# A nanobody against an AsnC family protein, one side chain at a time

The starting design is a 124-residue nanobody that meets its target, an AsnC family protein from Pelagimonas varians, with two loops. CDR2 lies against a helix, while CDR3 runs along a neighbouring strand and reaches the loop between the two. Every structure here is computed, and the effect of each sequence change is inferred from the predicted interface rather than measured.

Target sequence: MTCLFVQIQCRPGTTYKVADEIALREFHSELYSTSGQYELLMKLYVPEDEDVGKYINAKLMDIDGIERTFTTLTFKAF

Starting nanobody: QVKLEESGGGSVQTGGSLRLTCAASGRTDSIASMGWFRQAPGKEREFVSGILVLGTATGYADSVKGRFTISRDNAKNTVDLQMNSLKPEDTAIYYCAATFPISVRPREELIDYWGQGTQVTVSS

The two are predicted to dock like this:
């Protein structure tokens, strides 16, 4: 399993709707409301034999209100 | 500091109903989710139900789906658990829980605040 962090930018006024939809899908490990350029920070685990970009897109692409995402891969925990 | 106060516990017969209420006070501005856990004698504490504070999403343990309903009252800053069709196996101490992460099924290790617990006893 590969641990990922995904920052999610939402259209103004859609953050709670997007958060509701992600919370109900339950594919993520953790989800946070954040300040700054992105509204949500998601932690999830992806099988090592999966294409990370395709996997994330498949989980999120049909959620109305997401404007962009930024994915951070991890290599080691310290 | 966030303070959670439970009320509404008590004793009922099988098939009865109870409504639990959790009132949150203090620095509640960062709390994203609230919910209920329970612990029966000799068992580990288990998830019962969760609700987003600013959204509308809810979650339930399989053992209580269709019998329990979680709701939020923004005017009173409370979260309620309506428990219908109660069974002896629902007997436990029920704890209100609040957490920073957004989740309708928060993991126990990520709970930031706990209430004191309220006893629910369901007799045959």

Numbering runs sequentially along each chain and follows no antibody scheme. The target's helix presents Tyr16, Ala19, Asp20, Ala23 and Leu24, its loop carries Glu26 and His28, and its strand offers Ser29, Glu30, Leu31, Tyr32 and Ser33. The surface thus mixes hydrophobic patches with acidic side chains.

In the binder's CDR2, Leu52 and Leu54 rest on the helix, while Thr56 and Ala57 hydrogen-bond to the target's Asp20. In CDR3, Pro101, Ile102, Arg107 and Leu110 line the strand, Val104 touches the helix, and Arg105 forms a salt bridge with the target's Glu26. Each candidate is made from, and compared with, the best design so far, called the template.

## The helix and the strand beside it

With L54R, the binder is expected to bind more tightly. Leucine at this CDR2 position simply leans on the target's Tyr16. Arginine keeps that contact and adds a hydrogen bond, plausibly because its long aliphatic stem and polar tip suit both the ring and the hydroxyl of a tyrosine. This candidate becomes the template.

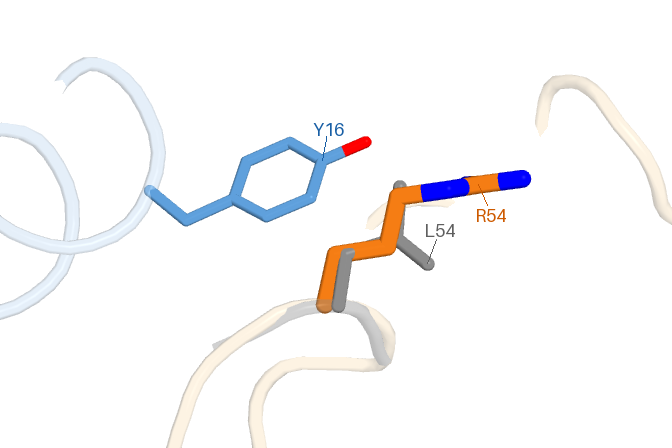
L54R beside the target's Tyr16, with the old side chain in gray, the new one in orange and target residues in blue. These views use one predicted model apiece and draw its polar contacts as dashes; the text follows the consensus of the predictions, so the two can differ.

Following P101A and I102E together in CDR3, the complex shows severely impaired binding in the prediction. In the template, Pro101 sits against the target's Tyr32, while Ile102 contacts Ala19, Leu31, Tyr32 and Ser33 and pairs its backbone with that of Leu31. The candidate cannot be placed reliably, so there are no new contacts to read. Putting a carboxylate into a largely hydrophobic spot is a likely cause, although losing the proline may also contribute.

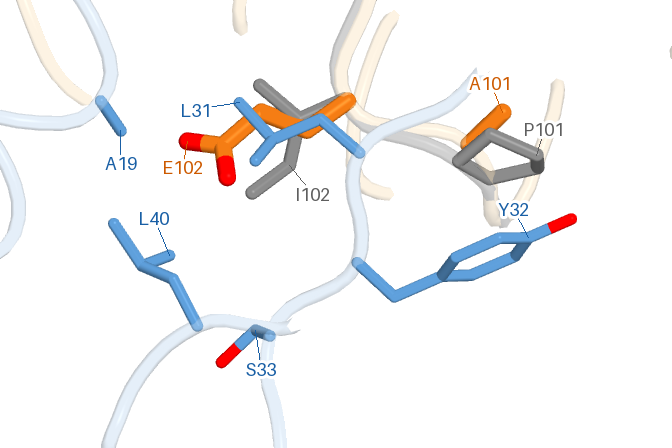
P101A and I102E laid onto the earlier design's pose, with the target's Ala19, Leu31, Tyr32, Ser33 and Leu40.

Scoring I102L against the target places it below the template. Leucine preserves the backbone hydrogen bond and the contacts along the target's strand, but it no longer touches Ala19 on the helix. The two side chains are isomers, so shape appears to matter: isoleucine, branching closer to the backbone, spans helix and strand at once.

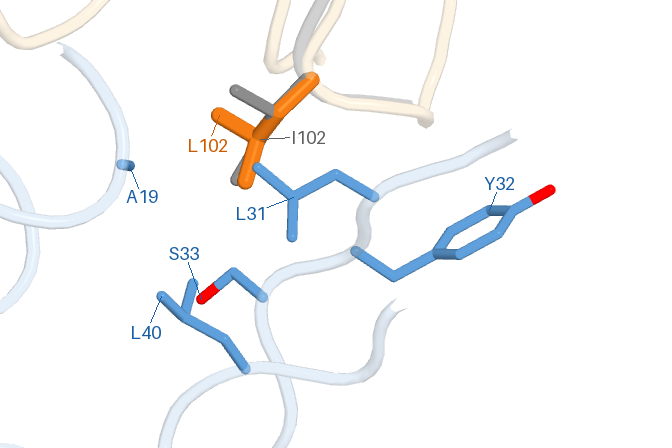
I102L among the target's Ala19, Leu31, Tyr32, Ser33 and Leu40.

## Along the strand at Glu30 and Tyr32

The predicted consequence of L110K is greatly weakened binding. Leu110 in CDR3 lies against the target's Glu30, and lysine turns that contact into a salt bridge. Meanwhile, two hydrogen bonds disappear, one from the binder's Arg107 to the backbone of the target's Ser29 and one from Arg54 to Tyr16. An ion pair has to pay for the water it displaces, and this one apparently does not make up for what is lost.

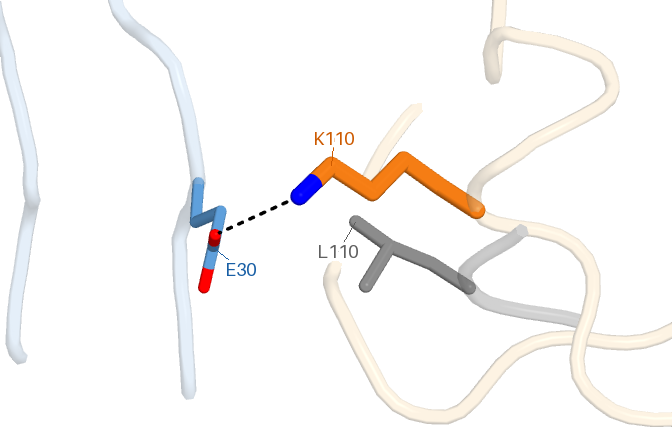
L110K next to the target's Glu30.

G55L and P101I, applied together, yield a far looser predicted binder. Gly55 in CDR2 only grazes the target's Asp20, Pro101 rests on its Tyr32, and with both replaced no dependable arrangement of the complex emerges. Glycine permits unusual backbone angles and proline restricts them, so either substitution could reshape its loop.

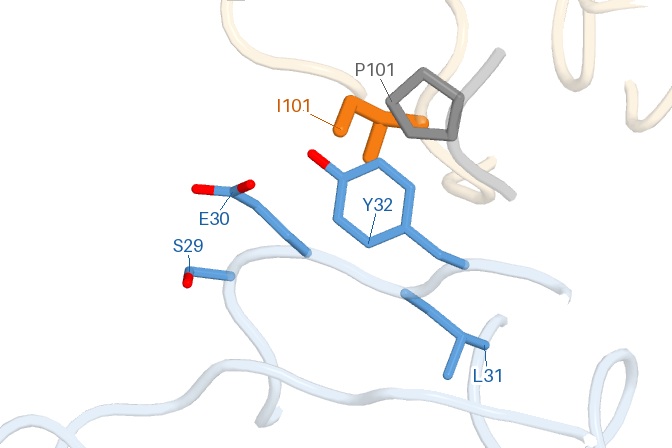
P101I alongside the target's Ser29, Glu30, Leu31 and Tyr32.

## CDR2 across the helix

With L52F, the binder is expected to bind about as tightly as before. In the current template, Leu52 touches only the target's Asp20, and the larger phenylalanine also reaches Tyr16 and Ala19. The binder's Arg105 gains contact with Glu26 too, but Arg54 loses its hydrogen bond and Ile102 comes away from the target's Tyr32 and Ser33. Gains and losses seem to cancel, and the template keeps its leucine.

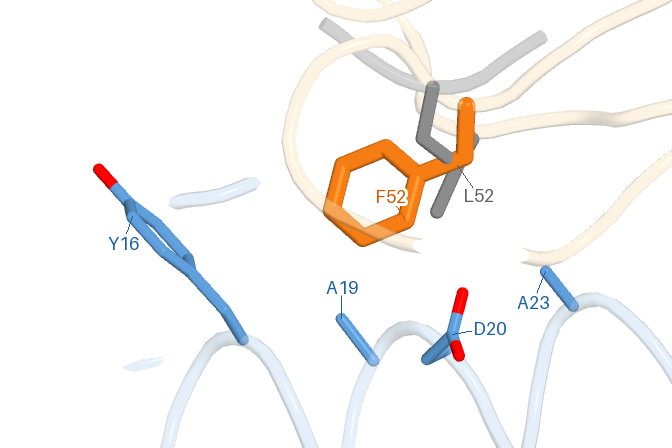
L52F facing the target's Tyr16, Ala19, Asp20 and Ala23.

The prediction for T58R puts it level with the template. Threonine and arginine alike only brush the target's Leu24 from the edge of CDR2, so the added charge finds no evident partner. The template is unchanged.

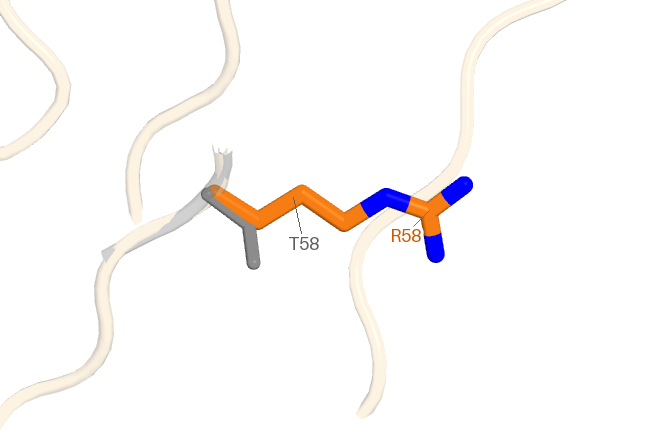
T58R, with no target residue near enough to be drawn.

The computed consequence of R54F with R105S is weakened binding. Phenylalanine contacts the target's Tyr16 and Ala19 but cannot make arginine's hydrogen bond. In CDR3, Arg105 has only a marginal contact with the target's Glu26 in this template, and serine makes no consistent contact at all. The binder's Ala57 and Ile102 also lose packing against Asp20 and Ser33, respectively. Removing two positive charges near an acidic surface may be costly, but neither substitution can be singled out.

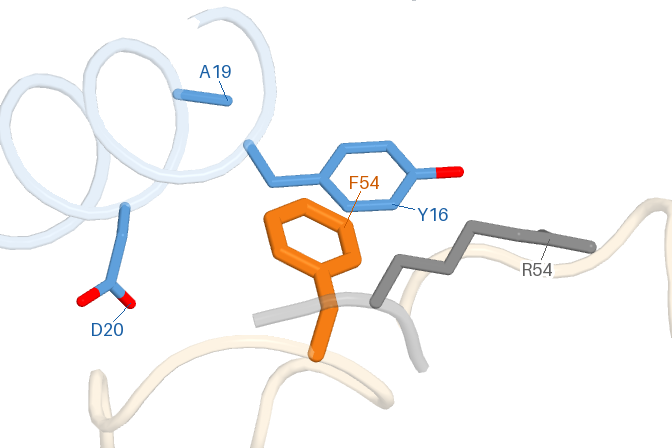
R54F near the target's Tyr16, Ala19 and Asp20.

## Around Ser29 and Glu30

L110Y, applied to the template, yields a looser binder in the prediction. Tyrosine lies against the target's Glu30 as leucine does, yet the same two hydrogen bonds vanish as with lysine: Arg107 to the Ser29 backbone, and Arg54 to Tyr16. Both replacements are longer and more polar than leucine, which suggests that a compact hydrophobic residue here helps the rest of the binder sit well.

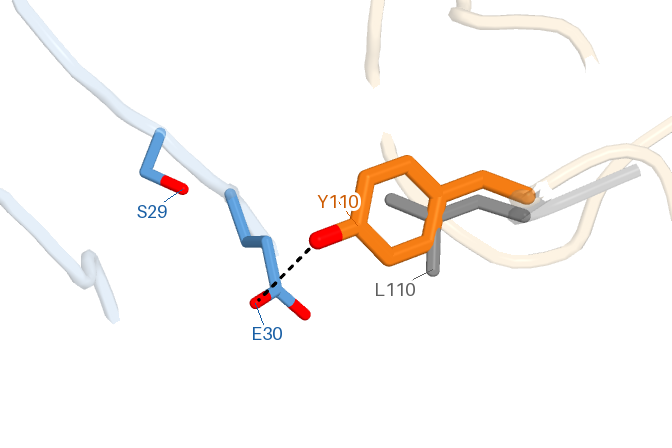
L110Y beside the target's Ser29 and Glu30.

With L52K and L110N, the binder is expected to bind much less tightly. The two leucines normally rest against the target's Asp20 and Glu30, but this candidate docks in a different way. Lys52 hydrogen-bonds to the backbone of the target's Met61, Ile63 and Ile66, and Asn110 to its Arg68. One or both hydrophobic side chains probably help hold the original arrangement, even though each faces an acid.

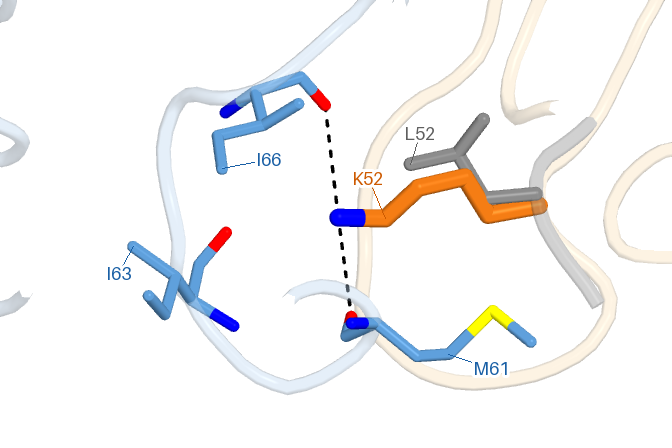
L52K with the old binder laid onto the new pose, near the target's Met61, Ile63 and Ile66.

Following R107Y, the modelled complex shows impaired binding. Arg107 in CDR3 hydrogen-bonds to both the side chain and the backbone of the target's Ser29 and forms a salt bridge with Glu30. Tyrosine merely skims Ser29. A neutral ring with a single hydroxyl seems a poor stand-in for a charged group that donates hydrogen bonds in several directions.

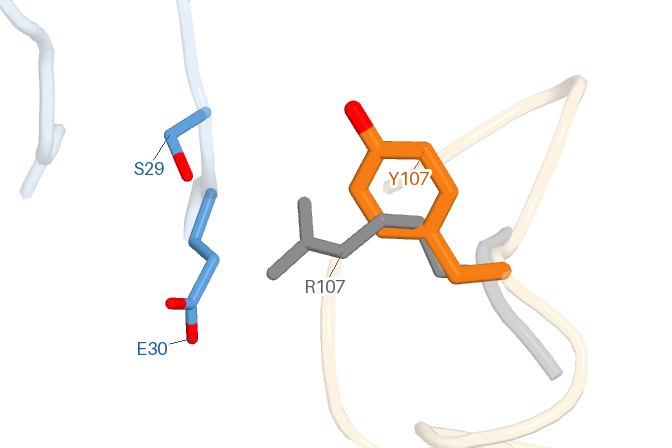
R107Y by the target's Ser29 and Glu30.

## Backbone contacts at Leu31 and Asp20

Scoring P101T against the target places it above the template. Threonine keeps proline's contact with the target's Tyr32 and adds a hydrogen bond to the backbone of Leu31. Nearby, the backbone of the binder's Ile102 gains a hydrogen bond to His28, and Val104 now touches Glu26. These gains appear to outweigh the loss of Arg54's hydrogen bond to Tyr16 and of Ile102's contact with Ser33.

A small hydroxyl-bearing residue is well suited to the exposed backbone of a strand. The alanine and isoleucine tried here earlier lack that group, though neither was tested alone. P101T joins L54R in the template.

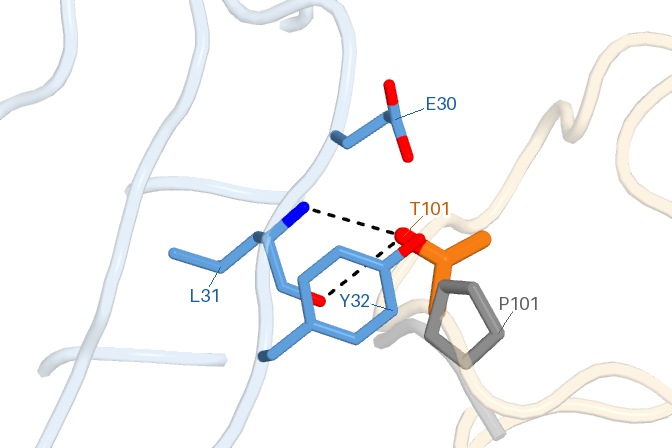
P101T against the target's Glu30, Leu31 and Tyr32.

The predicted consequence of A57R is sharply weakened binding. Ala57 in CDR2 tucks against the target's Asp20 and Leu24, close enough for its backbone to hydrogen-bond to Asp20. With arginine, the prediction settles on no trustworthy placement. The charge looks complementary, but there is probably too little room for so large a side chain.

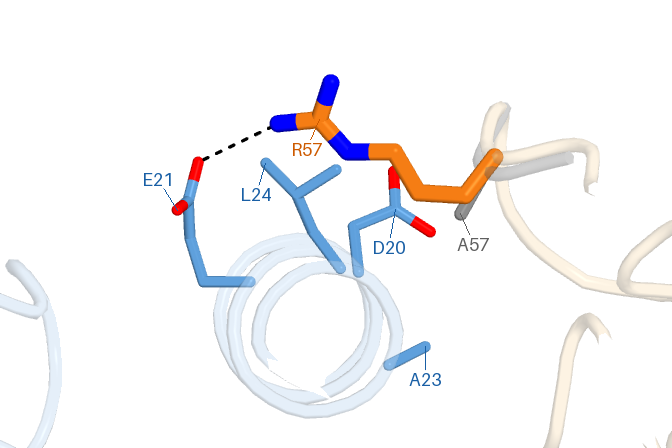
A57R with the target's Asp20, Glu21, Ala23 and Leu24.

## The helix from Tyr16 to Leu24

L52V and T58R, applied together in CDR2, yield a tighter predicted binder. Leu52 contacts the target's Asp20 and Ala23 in this template, whereas the shorter valine hardly reaches either, and position 58 still only brushes Leu24. The contacts do not explain the gain. T58R alone made no clear difference on an earlier template, but valine is never tested alone, so the credit stays with the pair. Both are carried forward.

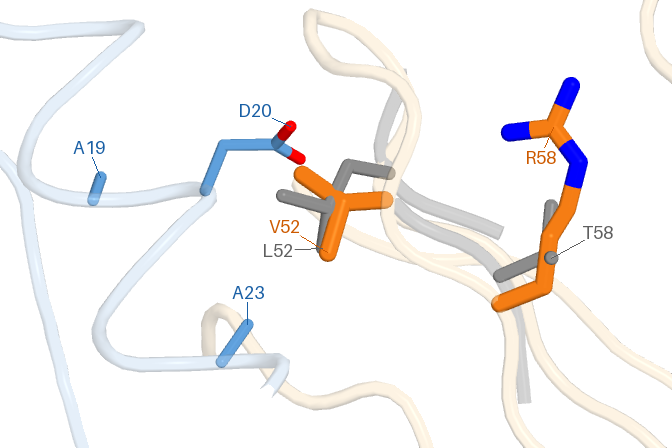
L52V and T58R, with the target's Ala19, Asp20 and Ala23.

With R54N, the binder is expected to bind less tightly. Arg54 has no hydrogen bond to the target's Tyr16 by this point, but it still lies against that residue. Asparagine is much shorter and keeps only a glancing contact, suggesting that polarity without reach is not enough.

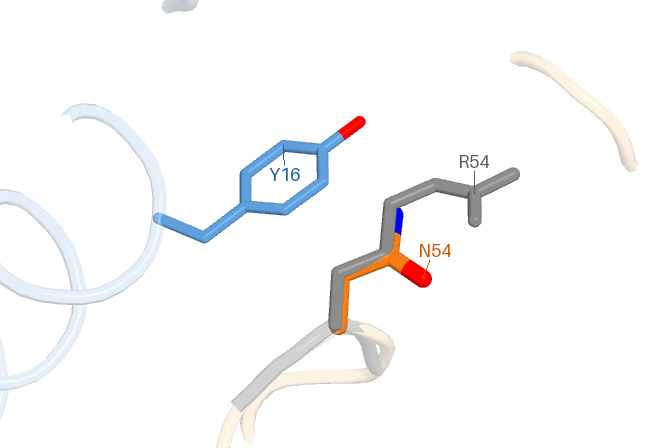
R54N next to the target's Tyr16.

Following R54P, the computed complex shows impaired binding. Proline still contacts the target's Tyr16, so the contacts alone do not account for the drop. It may constrain CDR2 unfavorably, and it lacks arginine's length and charge, as does the original leucine.

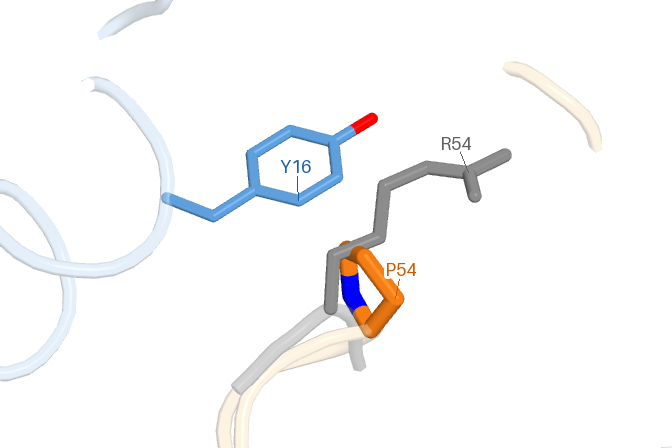
R54P beside the target's Tyr16.

## CDR3 near Glu26 and Tyr32

The prediction for V104I places it level with the template. Valine touches the target's Ala23 and Glu26, and isoleucine's extra carbon extends that contact to Leu24. There appears to be room for it but little reward, so valine stays.

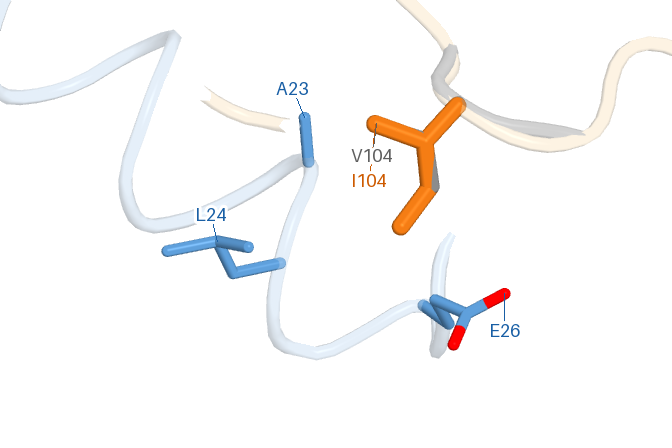
V104I near the target's Ala23, Leu24 and Glu26.

The expected consequence of F100R is preserved binding. Phenylalanine and arginine both sit at the fringe of the target's Leu31 and Tyr32, which probably explains why such a large chemical change matters so little. The substitution is not kept.

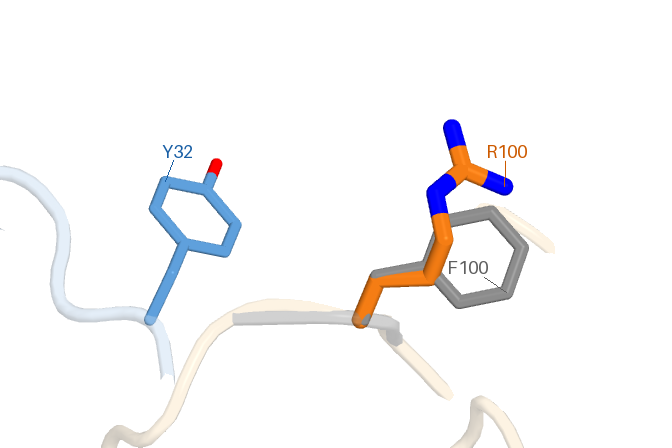
F100R near the target's Tyr32.

## What the target wants from a binder

The best design overall carries L52V, L54R, T58R and P101T. It is predicted to bind far better than the starting nanobody, and its interface is modelled with confidence.

Final nanobody: QVKLEESGGGSVQTGGSLRLTCAASGRTDSIASMGWFRQAPGKEREFVSGIVVRGTARGYADSVKGRFTISRDNAKNTVDLQMNSLKPEDTAIYYCAATFTISVRPREELIDYWGQGTQVTVSS

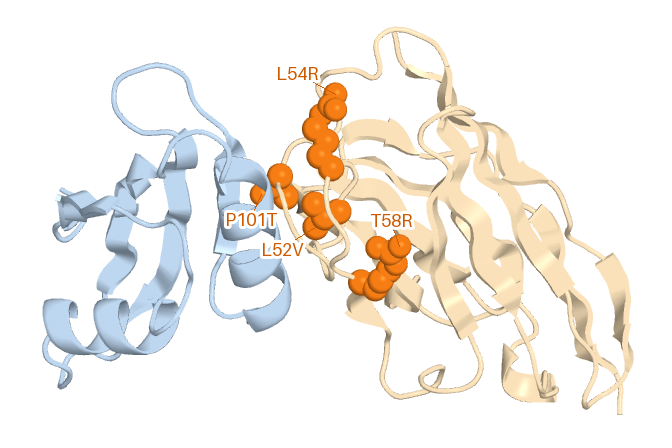
The final complex, with the target in pale blue, the binder in pale orange and the side chains that differ from the start as orange spheres.

Along the target's strand, the predictions favor a CDR3 that combines backbone hydrogen bonds with closely fitted hydrophobic side chains. Threonine at binder position 101 engages the backbone of the target's Leu31, and isoleucine at 102 bridges strand and helix better than leucine. Arginine is preferred to tyrosine at 107, although the final model retains only its hydrogen bond to the target's Ser29 side chain. Leucine does best at 110, despite facing a glutamate. Near the target's Glu26, position 104 accepts valine or isoleucine, and Arg105 supplies a salt bridge whose value is not tested alone.

On the helix, the predictions favor a long, flexible arginine at binder position 54 against the target's Tyr16, and a small residue at 57, which joins Thr56 in hydrogen-bonding to Asp20. Valine at 52 and arginine at 58 are favored as a pair, while position 100 tolerates either phenylalanine or arginine.

The changes they disfavor are bulk at 57, longer polar side chains at 110 and shorter ones at 54. Judging from paired substitutions, a charge at 52 or 102 and the loss of Gly55 are also risky. Although this surface is acidic, a positive charge placed directly opposite an acid is no guarantee of a gain, and the predictions favor keeping the close fit that lets both loops make their hydrogen bonds.